User: The target is a sensor histidine kinase from Actinomycetes, and its site presents a largely nonpolar helical surface bordered by charged side chains. How can a 64-residue minibinder cover the one while satisfying the other?

Target sequence: ELDHAAAEAGRLIDDLREVAWRIYPSVLDEQGLAAALRGLSAHTVVPLQLDIDLDHEPPPEVAAATYFVVAESVTNAAKHSGAEQVSITVRTTPGTITATVHDNGRGGADPGGAGLTGLRWRVAALDGTLDVHSPTGGPTVLTAELPCAS

Starting binder: NNSSEEDEEEARQLRQDIRLIDRAIELLRNSIDDDDEDADEIRAYIRWLRWLKRQVEERLRRVQ

The predicted pose of the binder on its target:
């Protein structure tokens, strides 16, 4: 259980998601989605296995949504005890980018939590879909598909 | 014309973002207890916030 200061900072993380959402398009336009995804390991406690296959760089807003979905999913995996590894696949196909995040933890993620609700709305605004499966006992699998003109 | 005004408004927002990030880092740093089972999660959040702050600062430098 987090102490009061950590819980208050957790509340502030929701406020900071809007900051991240605003800044990510310009960051990703400069660095590229693949490089940003590979950089997630630097601030994650759980080991990441990354499989990134991008035929092209997606538009900045699509890249930002993809990155945010993956980053949020990794953060959620770190919060659930028992996850030993997170596997991330991000692939482009003609007209589509698909991100899948699988953790081997014990599941029970709240699909109606504030973070996931915000992600669903942001993904839907780009005509995408976000699907989350997190039964008690695990695993947790999140799949996002976003239209991506090439 | 309007490019400088957009940059100045963005710079103001970016400075506000930095203050918010710094407040969050301070709260999290003050909450770390090495015996706490959540200490590693707190450190990870701080690393993410520091990374985010660097991105905001880099953007701020470019729009000023």
């Amino acid at each position: 259980e987090l102490d009061h200061a950590a819980a208050e900072a957790g509340r502030l993380i929701d406020d900071l998601r809007e900051v991240a959402w605003r800044i990510y398009p310009s960051v990703l336009d400069e660095q590229g989605l693949a490089a940003a995804l590979r950089g997630l390991s630097a601030h994650t406690v759980v080991p990441l296995q990354l499989d990134i296959d991008l035929d092209h760089e997606p538009p900045p807003e699509v890249a930002a949504a993809t990155y945010f979905v993956v980053a949020e999913s990794v953060t959620n995996a770190a919060k659930h005890s028992g996850a030993e590894q997170v596997s991330i696949t991000v692939r482009t196909t003609p007209g589509t980018i698909t991100a899948t995040v699988h953790d081997n933890g014990r599941g029970g993620a709240d699909p109606g939590g504030a973070g996931l609700t915000g992600l669903r709305w942001r993904v839907a605004a780009l005509d995408g879909t976000l699907d989350v499966h997190s039964p008690t006992g695990g695993p947790t699998v999140l799949t996002a598909e976003l239209p991506c003109a090439s | 014309n309007n490019s400088s005004e957009e940059d100045e408004e963005e710079a103001r927002q970016l400075r506000q973002d930095i203050r918010l990030i710094d407040r969050a880092i301070e709260l999290l740093r003050n909450s770390i207890d090495d015996d706490d089972e959540d200490a590693d999660e707190i450190r990870a959040y701080i690393r993410w916030l520091r990374w985010l702050k660097r991105q905001v600062e880099e953007r701020l430098r470019r729009v000023q």

Advisor: It begins with two helices against the site. Helix 1 lies along target L12, L16 and V19, while helix 2 reaches from target K79 past Y24 to E30. All structures and outcomes here are computed predictions, not measurements. Each candidate is made from the best design so far, called the parent.

User: How do E to Y at position 41 and E to R at position 58 change affinity?

Advisor: They are predicted to raise it, so this candidate becomes the parent. On helix 2, binder Y41 trades contact with target K79 for V45 and hydrogen-bonds to the target's A78 backbone. Position 58, previously unengaged, forms a salt bridge with target E30. Either gain could be responsible.

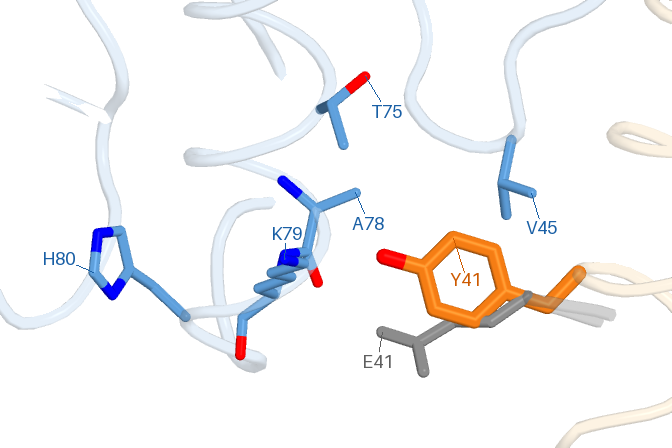
E to Y at position 41, with the old side chain gray, the new one orange, and target residues including V45, A78 and K79 blue. Dashes in these pictures mark polar contacts in a single prediction; only those that persist from model to model count as bonds in the text.

User: What is the impact of Q to I at position 13, W to M at 48, L to V at 52 and R to F at 62?

Advisor: Strongly negative, by prediction. In the parent, these positions meet target R22, A20, H43, V19 and E30. The candidate cannot be placed reliably, so lost packing and a lost salt bridge are only plausible explanations.

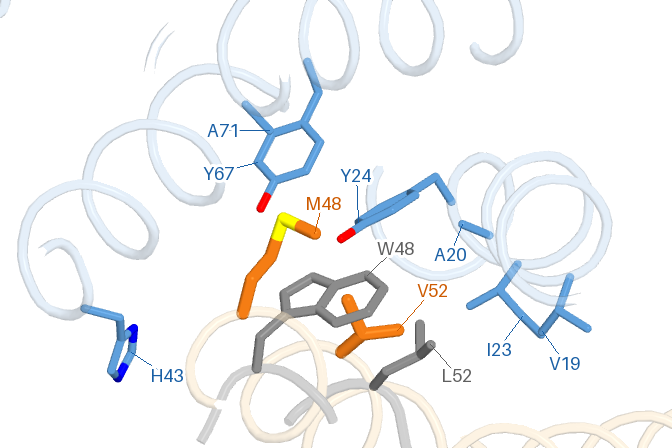
W to M at position 48 and L to V at 52, near target V19, A20 and H43.

User: Is Y to D at position 45 with V to M at 56 better, worse or the same as the parent?

Advisor: Much worse in predicted binding. Binder D45 replaces a faint touch on target I13 and L16 with a salt bridge to K79, and position 56 stays against target I23. Helix 1 loses some packing, including on target R22 and D15, but gains elsewhere leave the cause unclear.

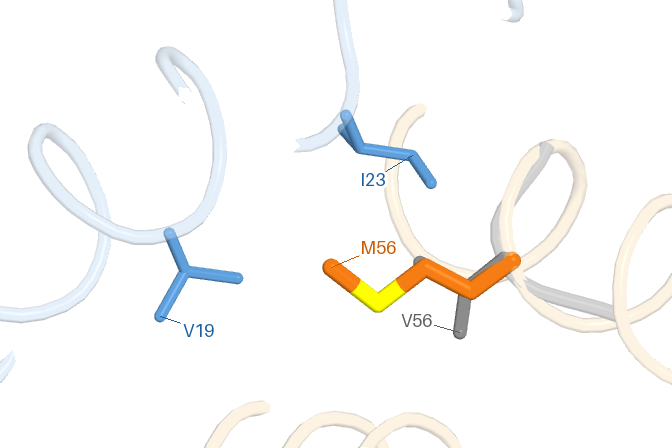
V to M at position 56, beside target V19 and I23.

User: What happens to affinity with A to Y at position 44, W to N at 48, L to F at 52 and Q to V at 55?

Advisor: It is expected to fall sharply. These mutations alter helix 2 where it rests on target T44, H43, A20, V19 and V27. No dependable binding arrangement emerges, and no single mutation can be blamed.

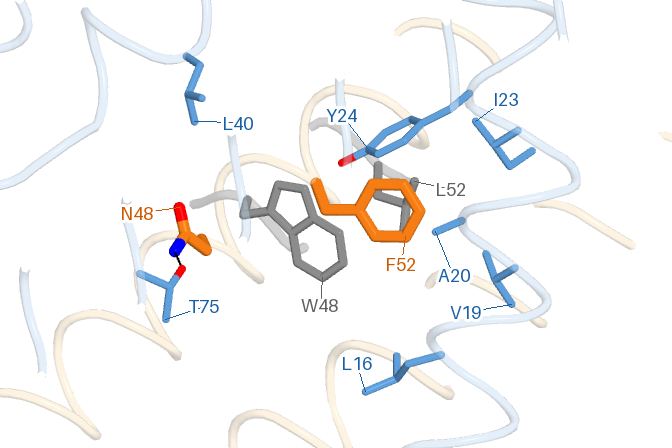
L to F at position 52 and W to N at 48, near target V19, A20 and Y24.

User: How would you describe the impact of W to Y at position 48 with V to M at 56?

Advisor: Very negative, as modelled. Binder Y48 hydrogen-bonds to target Y24 but lacks the larger ring's packing on target A20 and H43. Binder M56 adds target V19 to its contacts, while binder Y41 loses its backbone hydrogen bond. Both candidates carrying M56 fare badly, which makes it a suspect.

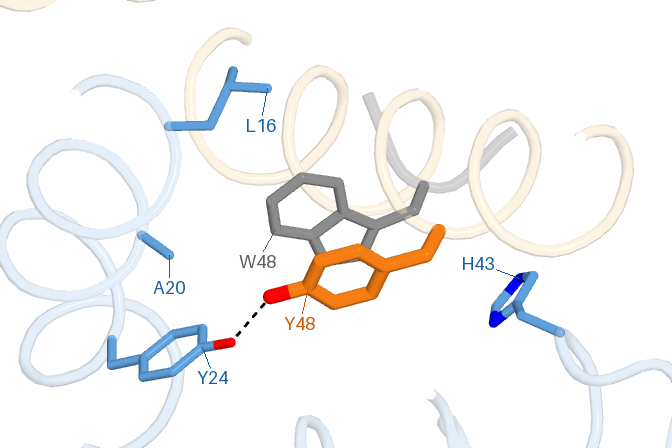
W to Y at position 48, among target A20, Y24 and H43.

User: How does A to S at position 24, A to P at 44 and R to L at 58 compare with the parent?

Advisor: Its predicted binding is worse. Binder S24 keeps the same neighbours, but L58 cannot pair with target E30. Binder P44 touches target V45 instead of T44, and the hydrogen bond from binder Y41 disappears, perhaps because proline distorts the helix.

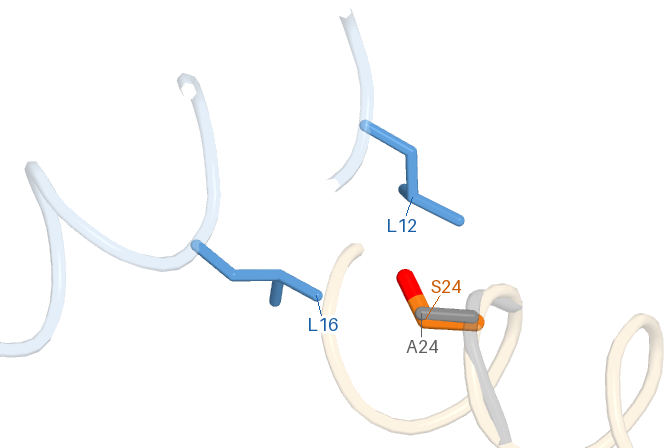
A to S at position 24, beside target L12 and L16.

User: How do A to N at position 44, R to Y at 58 and R to T at 59 change affinity?

Advisor: They lower predicted affinity greatly. The parent uses these positions to pack against target T44 and I23 and to pair with E30. Losing that charge pair may matter, but the new placement is too uncertain to say.

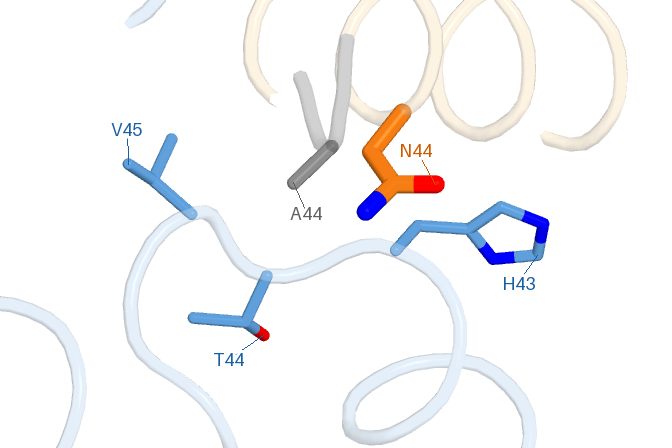
A to N at position 44, near target H43, T44 and V45.

User: What effect do Y to W at position 45 and R to K at 62 have?

Advisor: A negative one, by prediction. Binder K62 preserves the salt bridge to target E30, and W45, despite its size, only grazes target I13. Binder Y41 lets go of target A78, which may outweigh a new hydrogen bond between binder Q55 and target Q31.

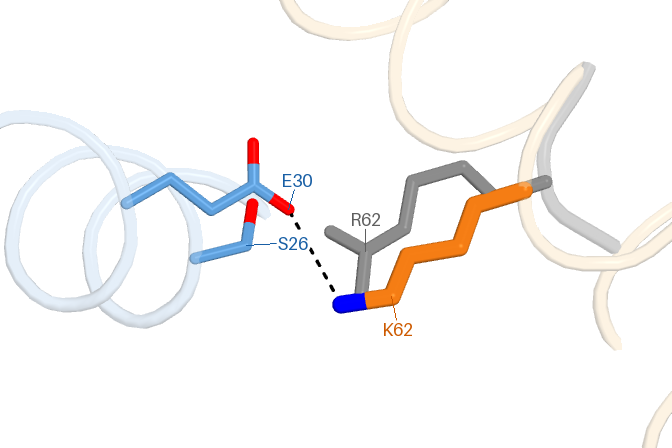
R to K at position 62, near target S26 and E30.

User: Is E to A at position 8, L to M at 27 and R to Q at 59 better, worse or the same?

Advisor: Better in computed binding, and it becomes the parent. On helix 1, flexible M27 settles against target L12, which L27 only brushed. Binder position 8 remains outside the interface, and Q59 still meets target I23. Binder W51 gains target Y67, while binder Y41 leaves target V45 and A78 for K79. Closer nonpolar packing may explain the gain.

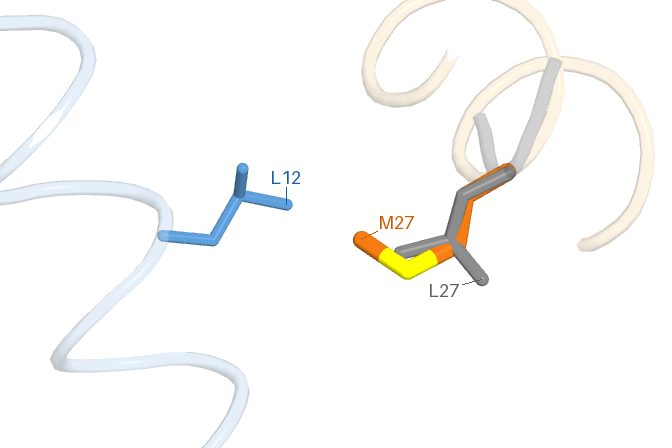
L to M at position 27, beside target L12.

User: How does affinity respond to Y to T at position 41, A to I at 44, L to Y at 49 and L to A at 52?

Advisor: It is predicted to drop steeply. The parent's L49 and L52 cover target L16, V19 and A20. Enlarging one and shrinking the other could spoil that fit, though there is no trustworthy structure to confirm it.

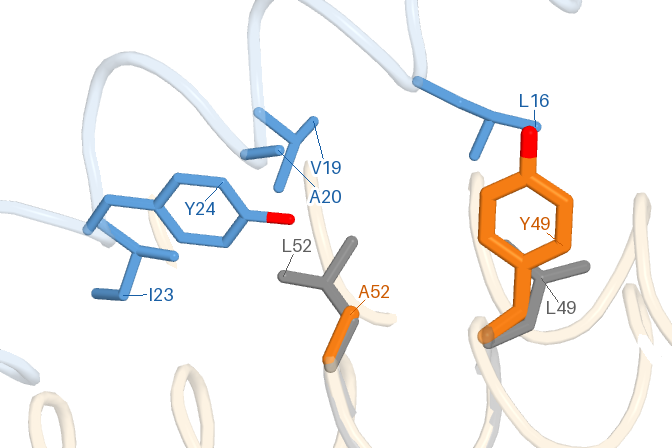
L to A at position 52 and L to Y at 49, overlaid on the parent's pose near target L16, V19 and A20.

User: What is the impact of A to G at position 24, L to H at 28, Y to D at 45 and W to Y at 48?

Advisor: Positive, as modelled, making this the new parent. Binder D45 exchanges weak nonpolar contact for a salt bridge with target K79. Binder Y48 gives up target A20 but retains H43 and the hydrogen bond to Y24. Binder G24 loosens against target L12 and L16, position 28 stays unengaged, and binder I21, R23 and M27 gain packing. D45 and Y48 each fared badly alongside M56, so their effect may depend on the accompanying mutations.

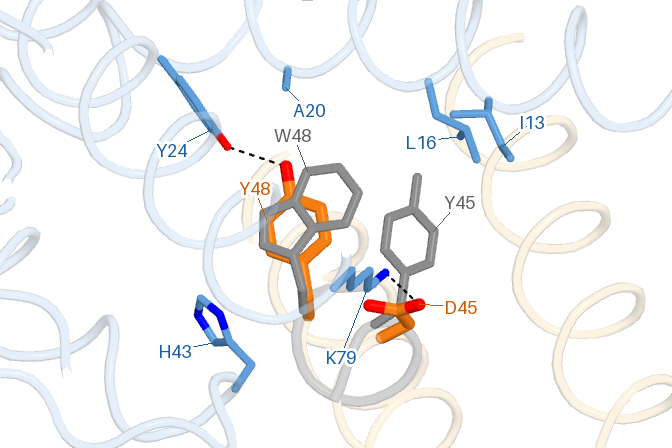
W to Y at position 48 and Y to D at 45, with target Y24, H43 and K79.

User: How does L to I at position 20, R to Y at 23, A to E at 44 and R to K at 47 compare?

Advisor: Far worse, by prediction. Binder I20 shifts from target L12 toward V19, although Y23 still touches that target leucine. Binder K47 lacks arginine's hydrogen bond to the target's A42 backbone, and binder E44 and Y48 both lose close packing on target H43. Loosening along both helices may be the cause.

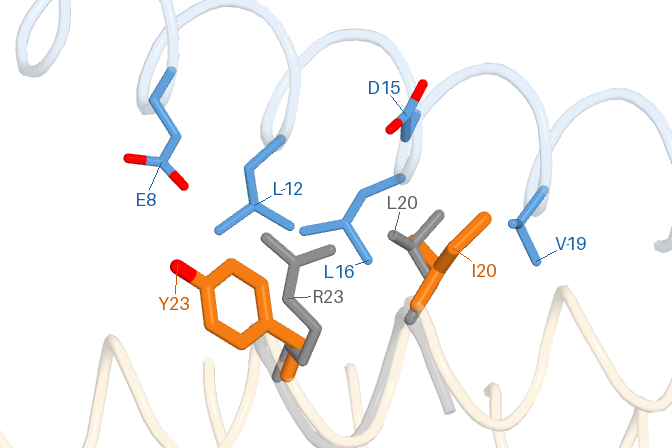
L to I at position 20 and R to Y at 23, near target L12, D15 and L16.

User: How do Y to M at position 41 and L to E at 52 change affinity?

Advisor: They are expected to lower it severely. Binder M41 abandons target V45 and A78. Binder E52 leaves target A20 for I23 and a hydrogen bond to H43, and the whole binder shifts. Burying a carboxylate on a nonpolar patch is costly, which may drive the movement.

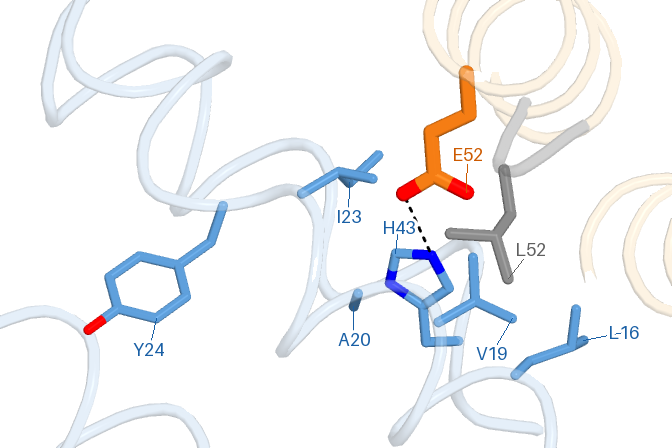
L to E at position 52, among target A20, I23 and H43.

User: How would you describe the effect of D to S at position 17, L to F at 52 and Q to H at 59?

Advisor: Strongly negative in the prediction. Serine cannot keep binder D17's salt bridge with target R22, and phenylalanine may crowd target A20. Both are inferences, since the candidate finds no convincing placement.

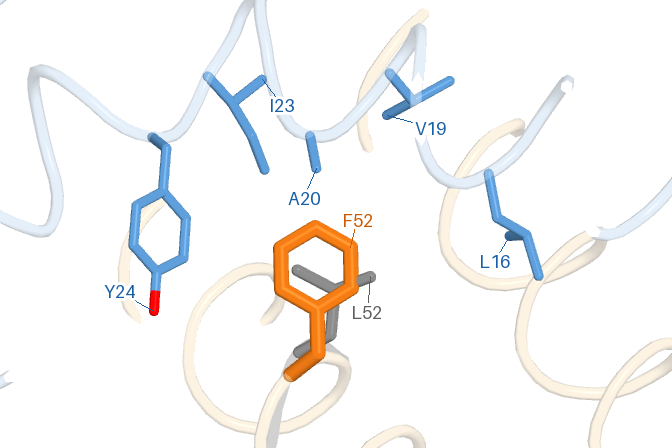
L to F at position 52, near target V19, A20 and I23.

User: Is M to F at position 27, Y to W at 48 and R to H at 62 better, worse or the same?

Advisor: Worse in predicted binding. Binder W48 regains target A20 and keeps the hydrogen bond to target Y24. However, binder F27 loses target I13, and the shorter, mostly neutral H62 hardly reaches target E30. Those losses are the likelier explanation.

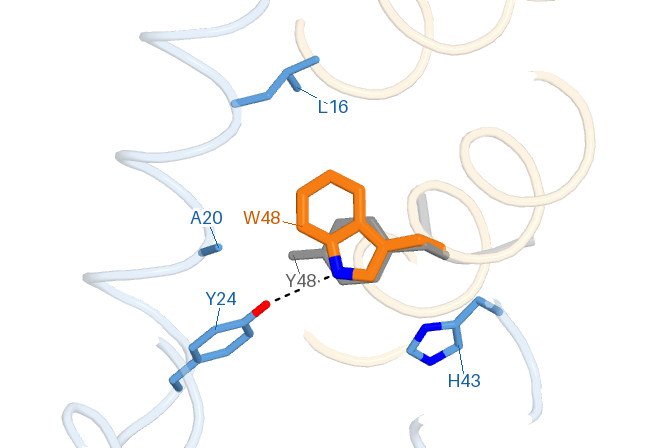
Y to W at position 48, among target A20, Y24 and H43.

User: What do I to M at position 21 and Y to I at 48 do to affinity?

Advisor: They reduce computed affinity greatly. Binder M21 keeps target L16 and adds V19, but binder I48 holds neither target Y24 nor H43. Binder R47 also loses its backbone hydrogen bond. This suggests that position 48 benefits from a ring that can both pack and hydrogen-bond.

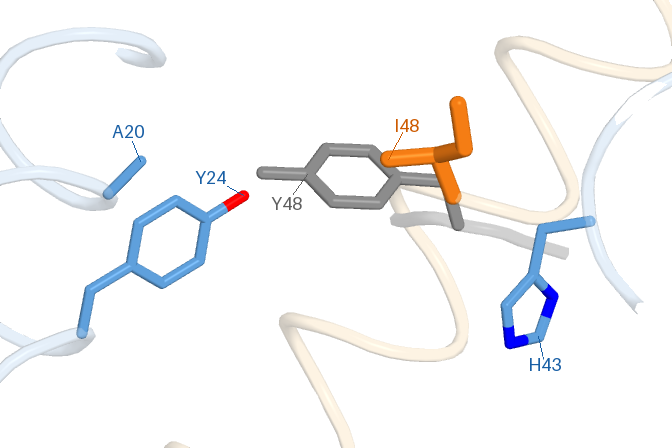
Y to I at position 48, with target A20, Y24 and H43.

User: What is the impact of L to P at position 20, A to Q at 44, Q to R at 55 and R to Q at 62?

Advisor: Very negative, as modelled. The parent's L20 sits against target L12, D15 and L16, and proline there could break helix 1. Binder Q62 also lacks the charge to pair with target E30. The predicted complex is too uncertain to test either idea.

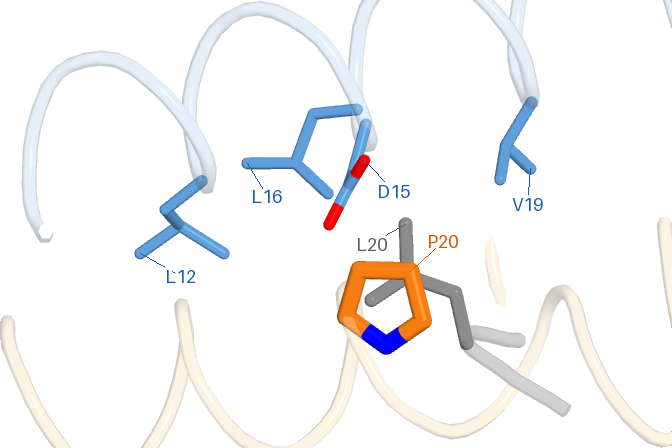
L to P at position 20, near target L12, D15 and L16.

User: Which design comes out best overall?

Advisor: The candidate that introduced G24, H28, D45 and Y48, which also inherits A8, M27, Y41, R58 and Q59. It is predicted to bind far better than the starting design, with a confidently modelled interface.

Its sequence: NNSSEEDAEEARQLRQDIRLIDRGIEMHRNSIDDDDEDADYIRADIRYLRWLKRQVERQLRRVQ

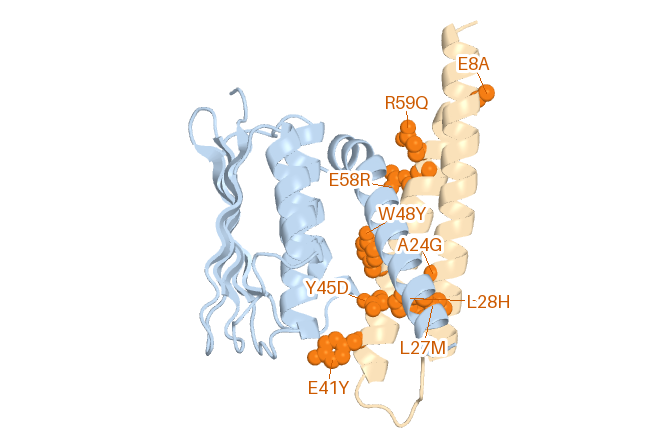
The final complex, with the target pale blue, the binder pale orange and side chains that differ from the start as orange spheres.

User: What does this target want from a binder?

Advisor: The predictions favor a nonpolar centre, with binder L20, I21, M27, L49 and L52 covering the target helix from A9 to A20. They favor a hydrogen-bonding aromatic at binder position 48, facing target Y24 and H43, with binder W51 and Y41 adding further ring packing.

Around that centre they favor complementary charges: binder D17 with target R22, binder D45 with target K79, and binder R62 with target E30. Binder R47 supplies a hydrogen bond to the target's A42 backbone. Binder R58 is retained, though its early salt bridge is not a steady part of the final interface.

They disfavor candidates that replace L52 or A44, remove the ring at 48, put methionine at 56, introduce proline into a helix or give up salt bridges. Because every mutation came with others, each of these preferences remains an inference.